Student: How does an antibody grip a site where a loop mixes acidic and aromatic side chains, beside strands bearing both charges? The target is a minor tail protein from Caudoviricetes: MKIVELTPVDDYGDEWVDGHIAFPLDQITAVVTVTVGEKTSTEVYAGATRQRVAEPYDVVLSRIGAQR

The starting antibody Fv is: VH: QVQLQQSGPRLVRPSQTLSLTCAISGDSVSNTRVVWSWIRQSPSRGLEWLGRTRYRSSWTDDYAVSVKSRITVNPDTSRNQFTLQLNSVTPEDTALYYCARDTLELVNSGNAFDYWGQGTLVTVSS VL: QSALTQPASVSGSPGQSITISCTGTSSDPNAYRYFSWYQQHPDKAPKVLLYENSKRPSGVSSRFSGSKSGNTASLTISGLQAEDQADYHCSSLDSNARWVFGGGTKLTVL

Tutor: It has to cover oily surfaces while leaving charges paired or wet. The structures and binding changes here are computed, not measured in a lab. Numbering is sequential along each chain.

Initially, target Tyr12 sits among heavy-chain Val35, Arg52 and Leu104 and light-chain Leu93 and Ala97, hydrogen bonding to heavy-chain Asp102 and light-chain Trp99. This design is our first reference.

Student: If we change heavy-chain serine 109 to arginine, do we lose affinity?

Tutor: No, predicted affinity is kept. In CDR-H3, the serine grazes target Asp11, and arginine only brushes Asp11 and Thr49, forming no salt bridge. The reference stays.

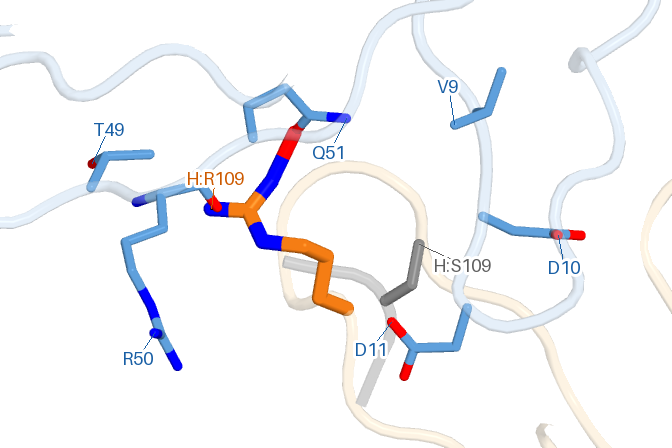
Heavy-chain serine 109 (gray) to arginine (orange), with target residues including Asp11 and Thr49 in blue. Only one of the repeated predictions is pictured each time, with dashes for its possible hydrogen bonds; the description keeps to bonds found in a majority of the models.

Student: Does swapping heavy-chain arginine 33 to lysine and arginine 52 to methionine, with light-chain serine 95 to glutamate, weaken or strengthen binding?

Tutor: It weakens predicted binding. The arginines rested against target Trp16 and Tyr12 respectively, and the serine shared a backbone hydrogen bond with target Gly37. The variant cannot be placed reliably, so its contacts are unknown and no single swap takes the blame.

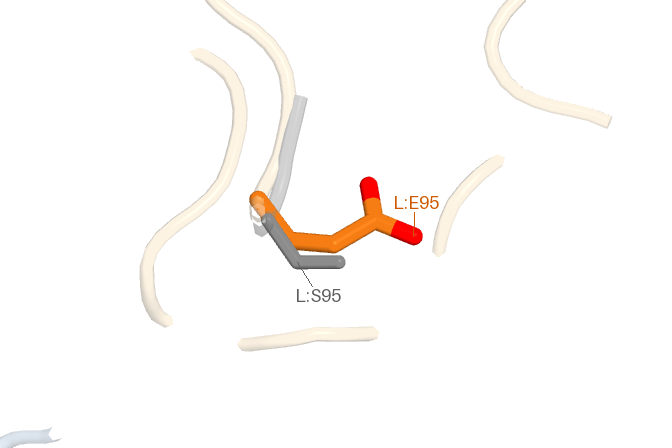
Light-chain serine 95 to glutamate, with no target residue near enough to draw.

Student: Does heavy-chain valine 107 to isoleucine sacrifice binding strength?

Tutor: No, modelled strength is preserved. This CDR-H3 residue trades target Ile21 and Thr49 for Pro8 and Trp16, apparently an even exchange of packing. We keep valine.

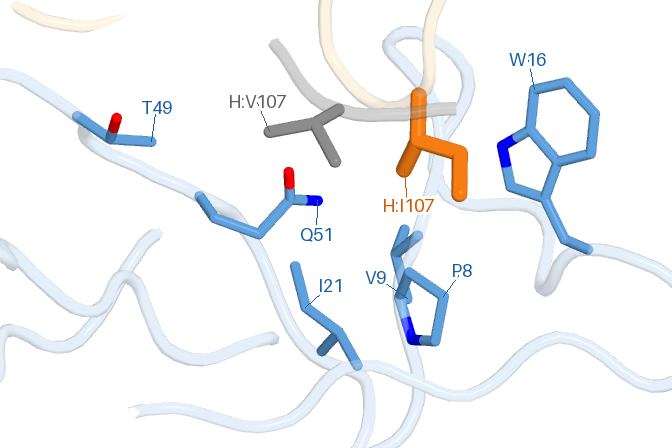
Heavy-chain valine 107 to isoleucine, with target Pro8, Trp16, Ile21 and Thr49.

Student: Can you tell me whether heavy-chain arginine 52 to alanine, leucine 104 to tyrosine and leucine 106 to glutamine together improve or worsen binding?

Tutor: Neither; the prediction looks neutral. Positions 52 and 104 let go of target Tyr12, as does light-chain Leu93, though the new tyrosine still meets target Asp10. The glutamine loses target Trp16, but heavy-chain Val107 reaches it and Pro8, perhaps compensating. None is carried forward.

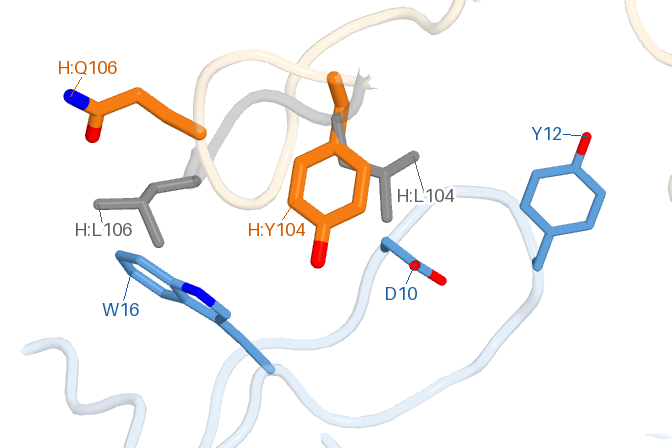
Heavy-chain leucine 104 to tyrosine and leucine 106 to glutamine, with target Asp10, Tyr12 and Trp16.

Student: If we change heavy-chain glycine 110 to glutamate, do we lose affinity?

Tutor: No, computed affinity holds. Neither residue touches the target consistently. Heavy-chain Asn108 gains a backbone hydrogen bond with target Arg50, without evident benefit, so the reference stands.

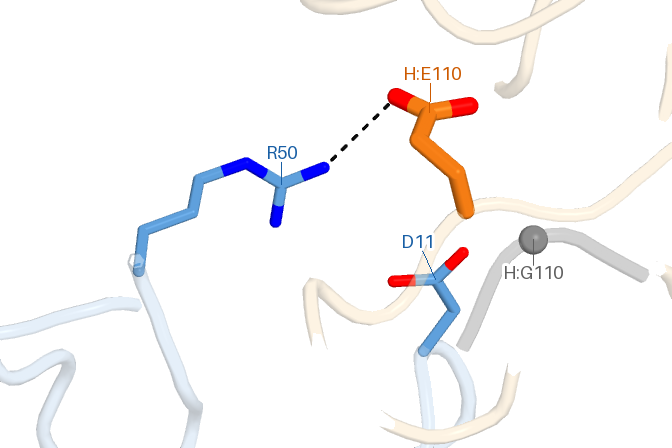
Heavy-chain glycine 110 to glutamate, with target Asp11 and Arg50.

Student: Does heavy-chain threonine 103 to arginine weaken or strengthen binding?

Tutor: It strengthens predicted binding, giving a new reference. Neither side chain at this CDR-H3 position has a lasting target contact, and light-chain Arg33 merely ends up near the like-charged target Arg52. The contacts don't explain the gain.

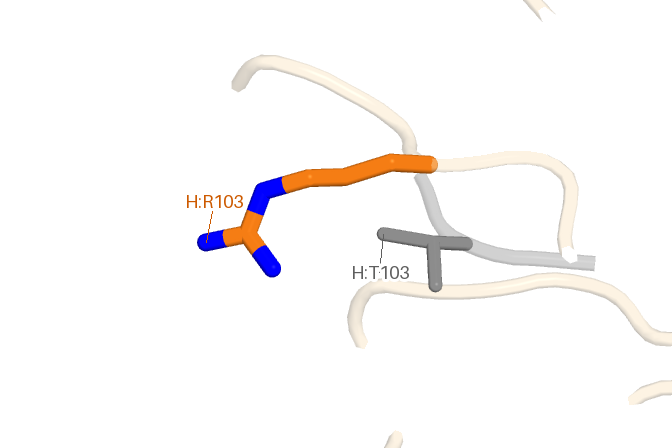
Heavy-chain threonine 103 to arginine, with no target residue near enough to draw.

Student: Does combining heavy-chain threonine 32 to valine and asparagine 108 to tryptophan with light-chain leucine 93 to lysine sacrifice strength?

Tutor: Yes, modelled strength is sacrificed. The valine retains contact with target Val17. The tryptophan lies against target Ile21 and Gln51, giving up asparagine's contact with Thr49 and hydrogen bond to the Arg50 backbone. The lysine stays against target Tyr12, adding a hydrogen bond to it and a salt bridge to Asp11.

Elsewhere, some contacts form, but hydrogen bonds vanish from heavy-chain Asn111 to target Asp11 and from light-chain Arg33 to target Tyr45. The losses may outweigh the gains, though this round isolates no swap.

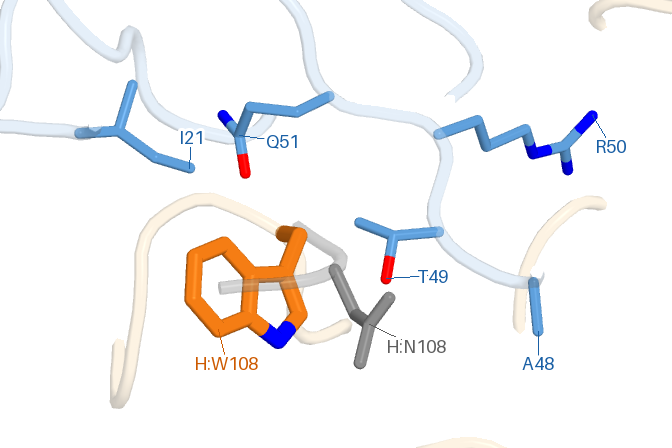
Heavy-chain asparagine 108 to tryptophan, with target Ile21, Thr49, Arg50 and Gln51.

Student: Do heavy-chain leucine 106 to isoleucine and serine 109 to arginine, plus light-chain glutamate 52 to alanine, improve or worsen binding?

Tutor: Neither; predicted binding is about level. Isoleucine still covers target Trp16, arginine loses serine's glancing contacts, and alanine removes a salt bridge to target Arg50. That bridge seems dispensable in this combination. The reference stays.

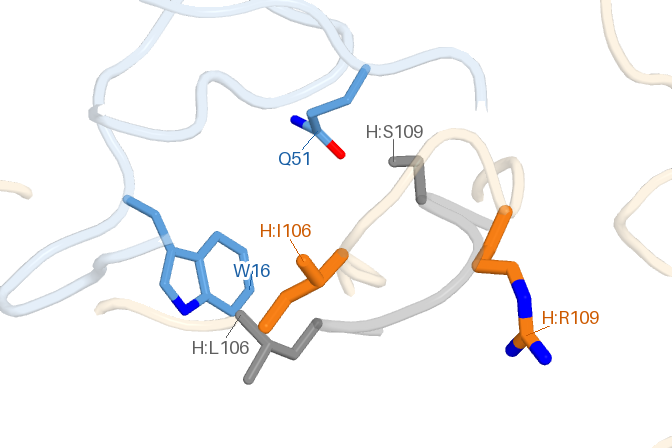
Heavy-chain serine 109 to arginine and leucine 106 to isoleucine, with target Trp16 and Gln51 and the old binder overlaid on the new pose.

Student: If we change heavy-chain glycine 110 to serine, do we lose affinity?

Tutor: No, affinity is expected to hold. Serine skims target Asp11 and Arg50, where glycine had no stable contact, while heavy-chain Leu104 leaves target Tyr12. The reference is unchanged.

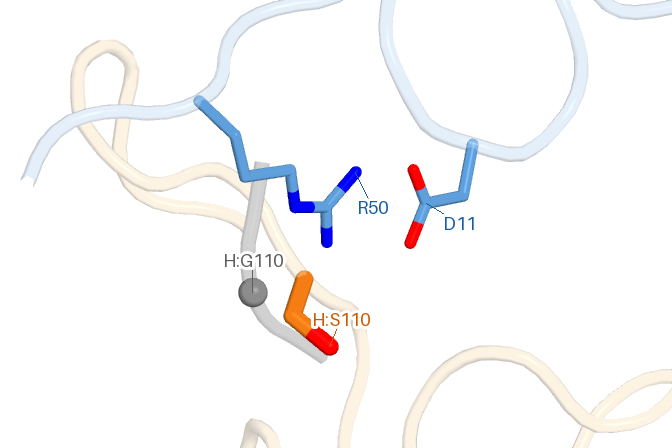
Heavy-chain glycine 110 to serine, with target Asp11 and Arg50.

Student: Does heavy-chain asparagine 111 to proline weaken or strengthen binding?

Tutor: Neither; it's predicted to be steady. Proline cannot donate a hydrogen bond to target Asp11 as asparagine could, and leans against it instead, while heavy-chain Val107 gains target Thr49. Packing may offset the lost bond. Again the reference stands.

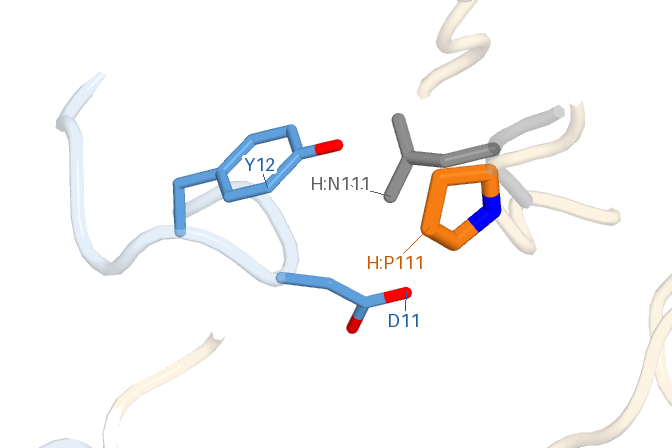
Heavy-chain asparagine 111 to proline, with target Asp11 and Tyr12.

Student: Does combining heavy-chain arginine 56 to lysine, glycine 110 to serine and asparagine 111 to proline sacrifice strength?

Tutor: No, computed strength improves, and all three enter the reference. In CDR-H2, lysine gives up arginine's salt bridge to target Asp10, instead touching Val17 and hydrogen bonding to the Glu15 backbone. Heavy-chain Arg54 takes over that bridge. The serine brushes target Asp11 and Arg50, the proline nestles against Asp11 and Tyr12, and light-chain Asn30 adds a hydrogen bond to target Thr35.

Serine and proline were each neutral alone, so the gain could come from lysine or from the combination.

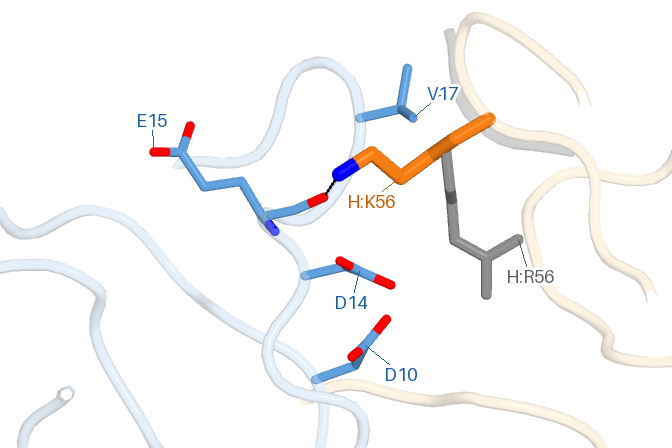
Heavy-chain arginine 56 to lysine, with target Asp10, Asp14, Glu15 and Val17.

Student: Can you tell me whether light-chain arginine 33 to tryptophan improves or worsens binding?

Tutor: It worsens predicted binding greatly. This CDR-L1 arginine formed a salt bridge with target Glu43, despite lying near target Arg52. The variant has no trustworthy pose, so lost charge pairing and awkward bulk are only plausible causes.

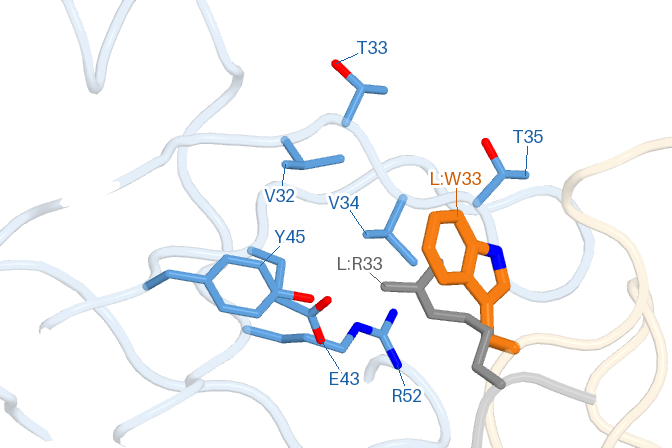
Light-chain arginine 33 to tryptophan, with target Glu43, Tyr45 and Arg52.

Student: If we change heavy-chain arginine 52 to isoleucine and lysine 56 to tyrosine, with light-chain arginine 33 to asparagine, do we lose affinity?

Tutor: Yes, predicted affinity falls sharply. The old residues engaged target Tyr12, Glu15, Val17 and Glu43; the new arrangement is too uncertain to read. Given the previous round, losing the light-chain arginine is a suspect, though the other swaps may contribute.

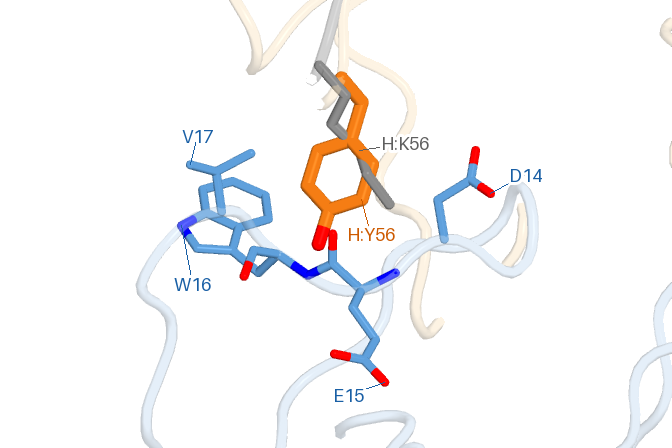
Heavy-chain lysine 56 to tyrosine, overlaid on the earlier pose, with target Asp14 through Val17.

Student: Does heavy-chain valine 35 to tyrosine weaken or strengthen binding?

Tutor: It weakens modelled binding. This CDR-H1 position still touches target Tyr12 and adds hydrogen bonds to Asp10 and Asp14. However, heavy-chain Arg54 loses its bridge to target Asp10, and light-chain Asn30 a hydrogen bond to target Thr35. The larger ring may displace better interactions, and valine stays.

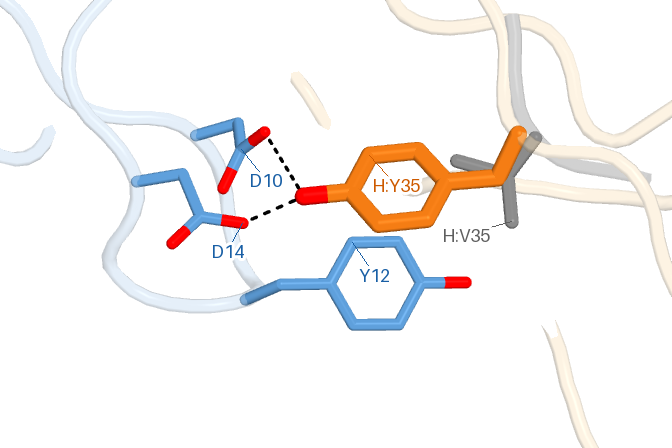
Heavy-chain valine 35 to tyrosine, with target Asp10, Tyr12 and Asp14.

Student: Does heavy-chain alanine 112 to tyrosine sacrifice binding strength?

Tutor: No, predicted strength improves, and the swap is kept. Neither residue contacts the target consistently, leaving the gain unexplained. Support for CDR-H3's shape is one guess.

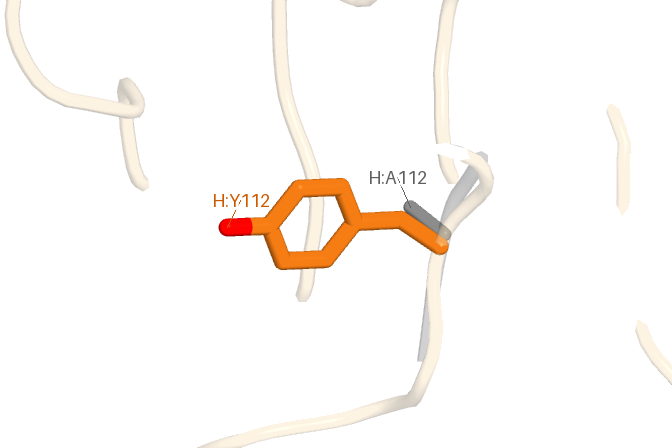
Heavy-chain alanine 112 to tyrosine, with no target residue near enough to draw.

Student: Which design is best overall?

Tutor: The one carrying heavy-chain Lys56, Arg103, Ser110, Pro111 and Tyr112. Its predicted binding is far better than the starting design's, with moderate confidence in the interface: VH: QVQLQQSGPRLVRPSQTLSLTCAISGDSVSNTRVVWSWIRQSPSRGLEWLGRTRYKSSWTDDYAVSVKSRITVNPDTSRNQFTLQLNSVTPEDTALYYCARDRLELVNSSPYFDYWGQGTLVTVSS VL: QSALTQPASVSGSPGQSITISCTGTSSDPNAYRYFSWYQQHPDKAPKVLLYENSKRPSGVSSRFSGSKSGNTASLTISGLQAEDQADYHCSSLDSNARWVFGGGTKLTVL

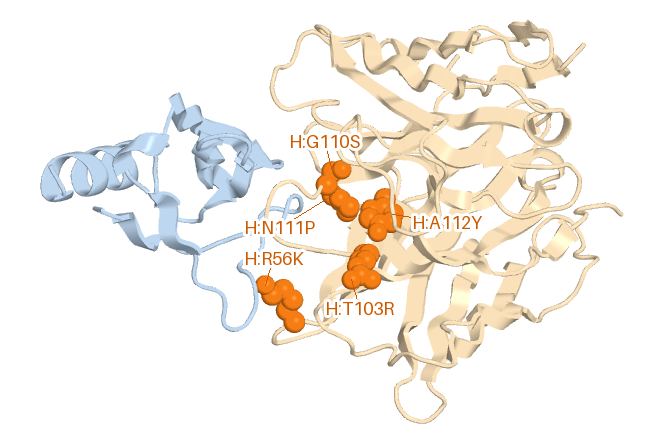
The final complex, with the target pale blue, the binder pale orange and side chains changed from the start as orange spheres.

Student: So what does this target want from a binder?

Tutor: The predictions favor enclosing target Tyr12 with compact nonpolar residues, such as heavy-chain Val35 and Pro111, while heavy-chain Asp102 and light-chain Trp99 supply hydrogen bonds. On the acidic loop, they favor heavy-chain Arg54 pairing with target Asp10 and Asp14, with heavy-chain Lys56 alongside. Heavy-chain Leu106 covers target Trp16, though it tolerates change, and heavy-chain Asn108 bonds to the target backbone. Heavy-chain Arg103 and Tyr112 help without steady contact.

On the strands, they favor light-chain Arg33 opposite target Glu43, and polar light-chain Asn30 at target Thr35. They argue against replacing that arginine, putting tyrosine at heavy-chain 35, or assuming that new polar contacts will repay those they displace.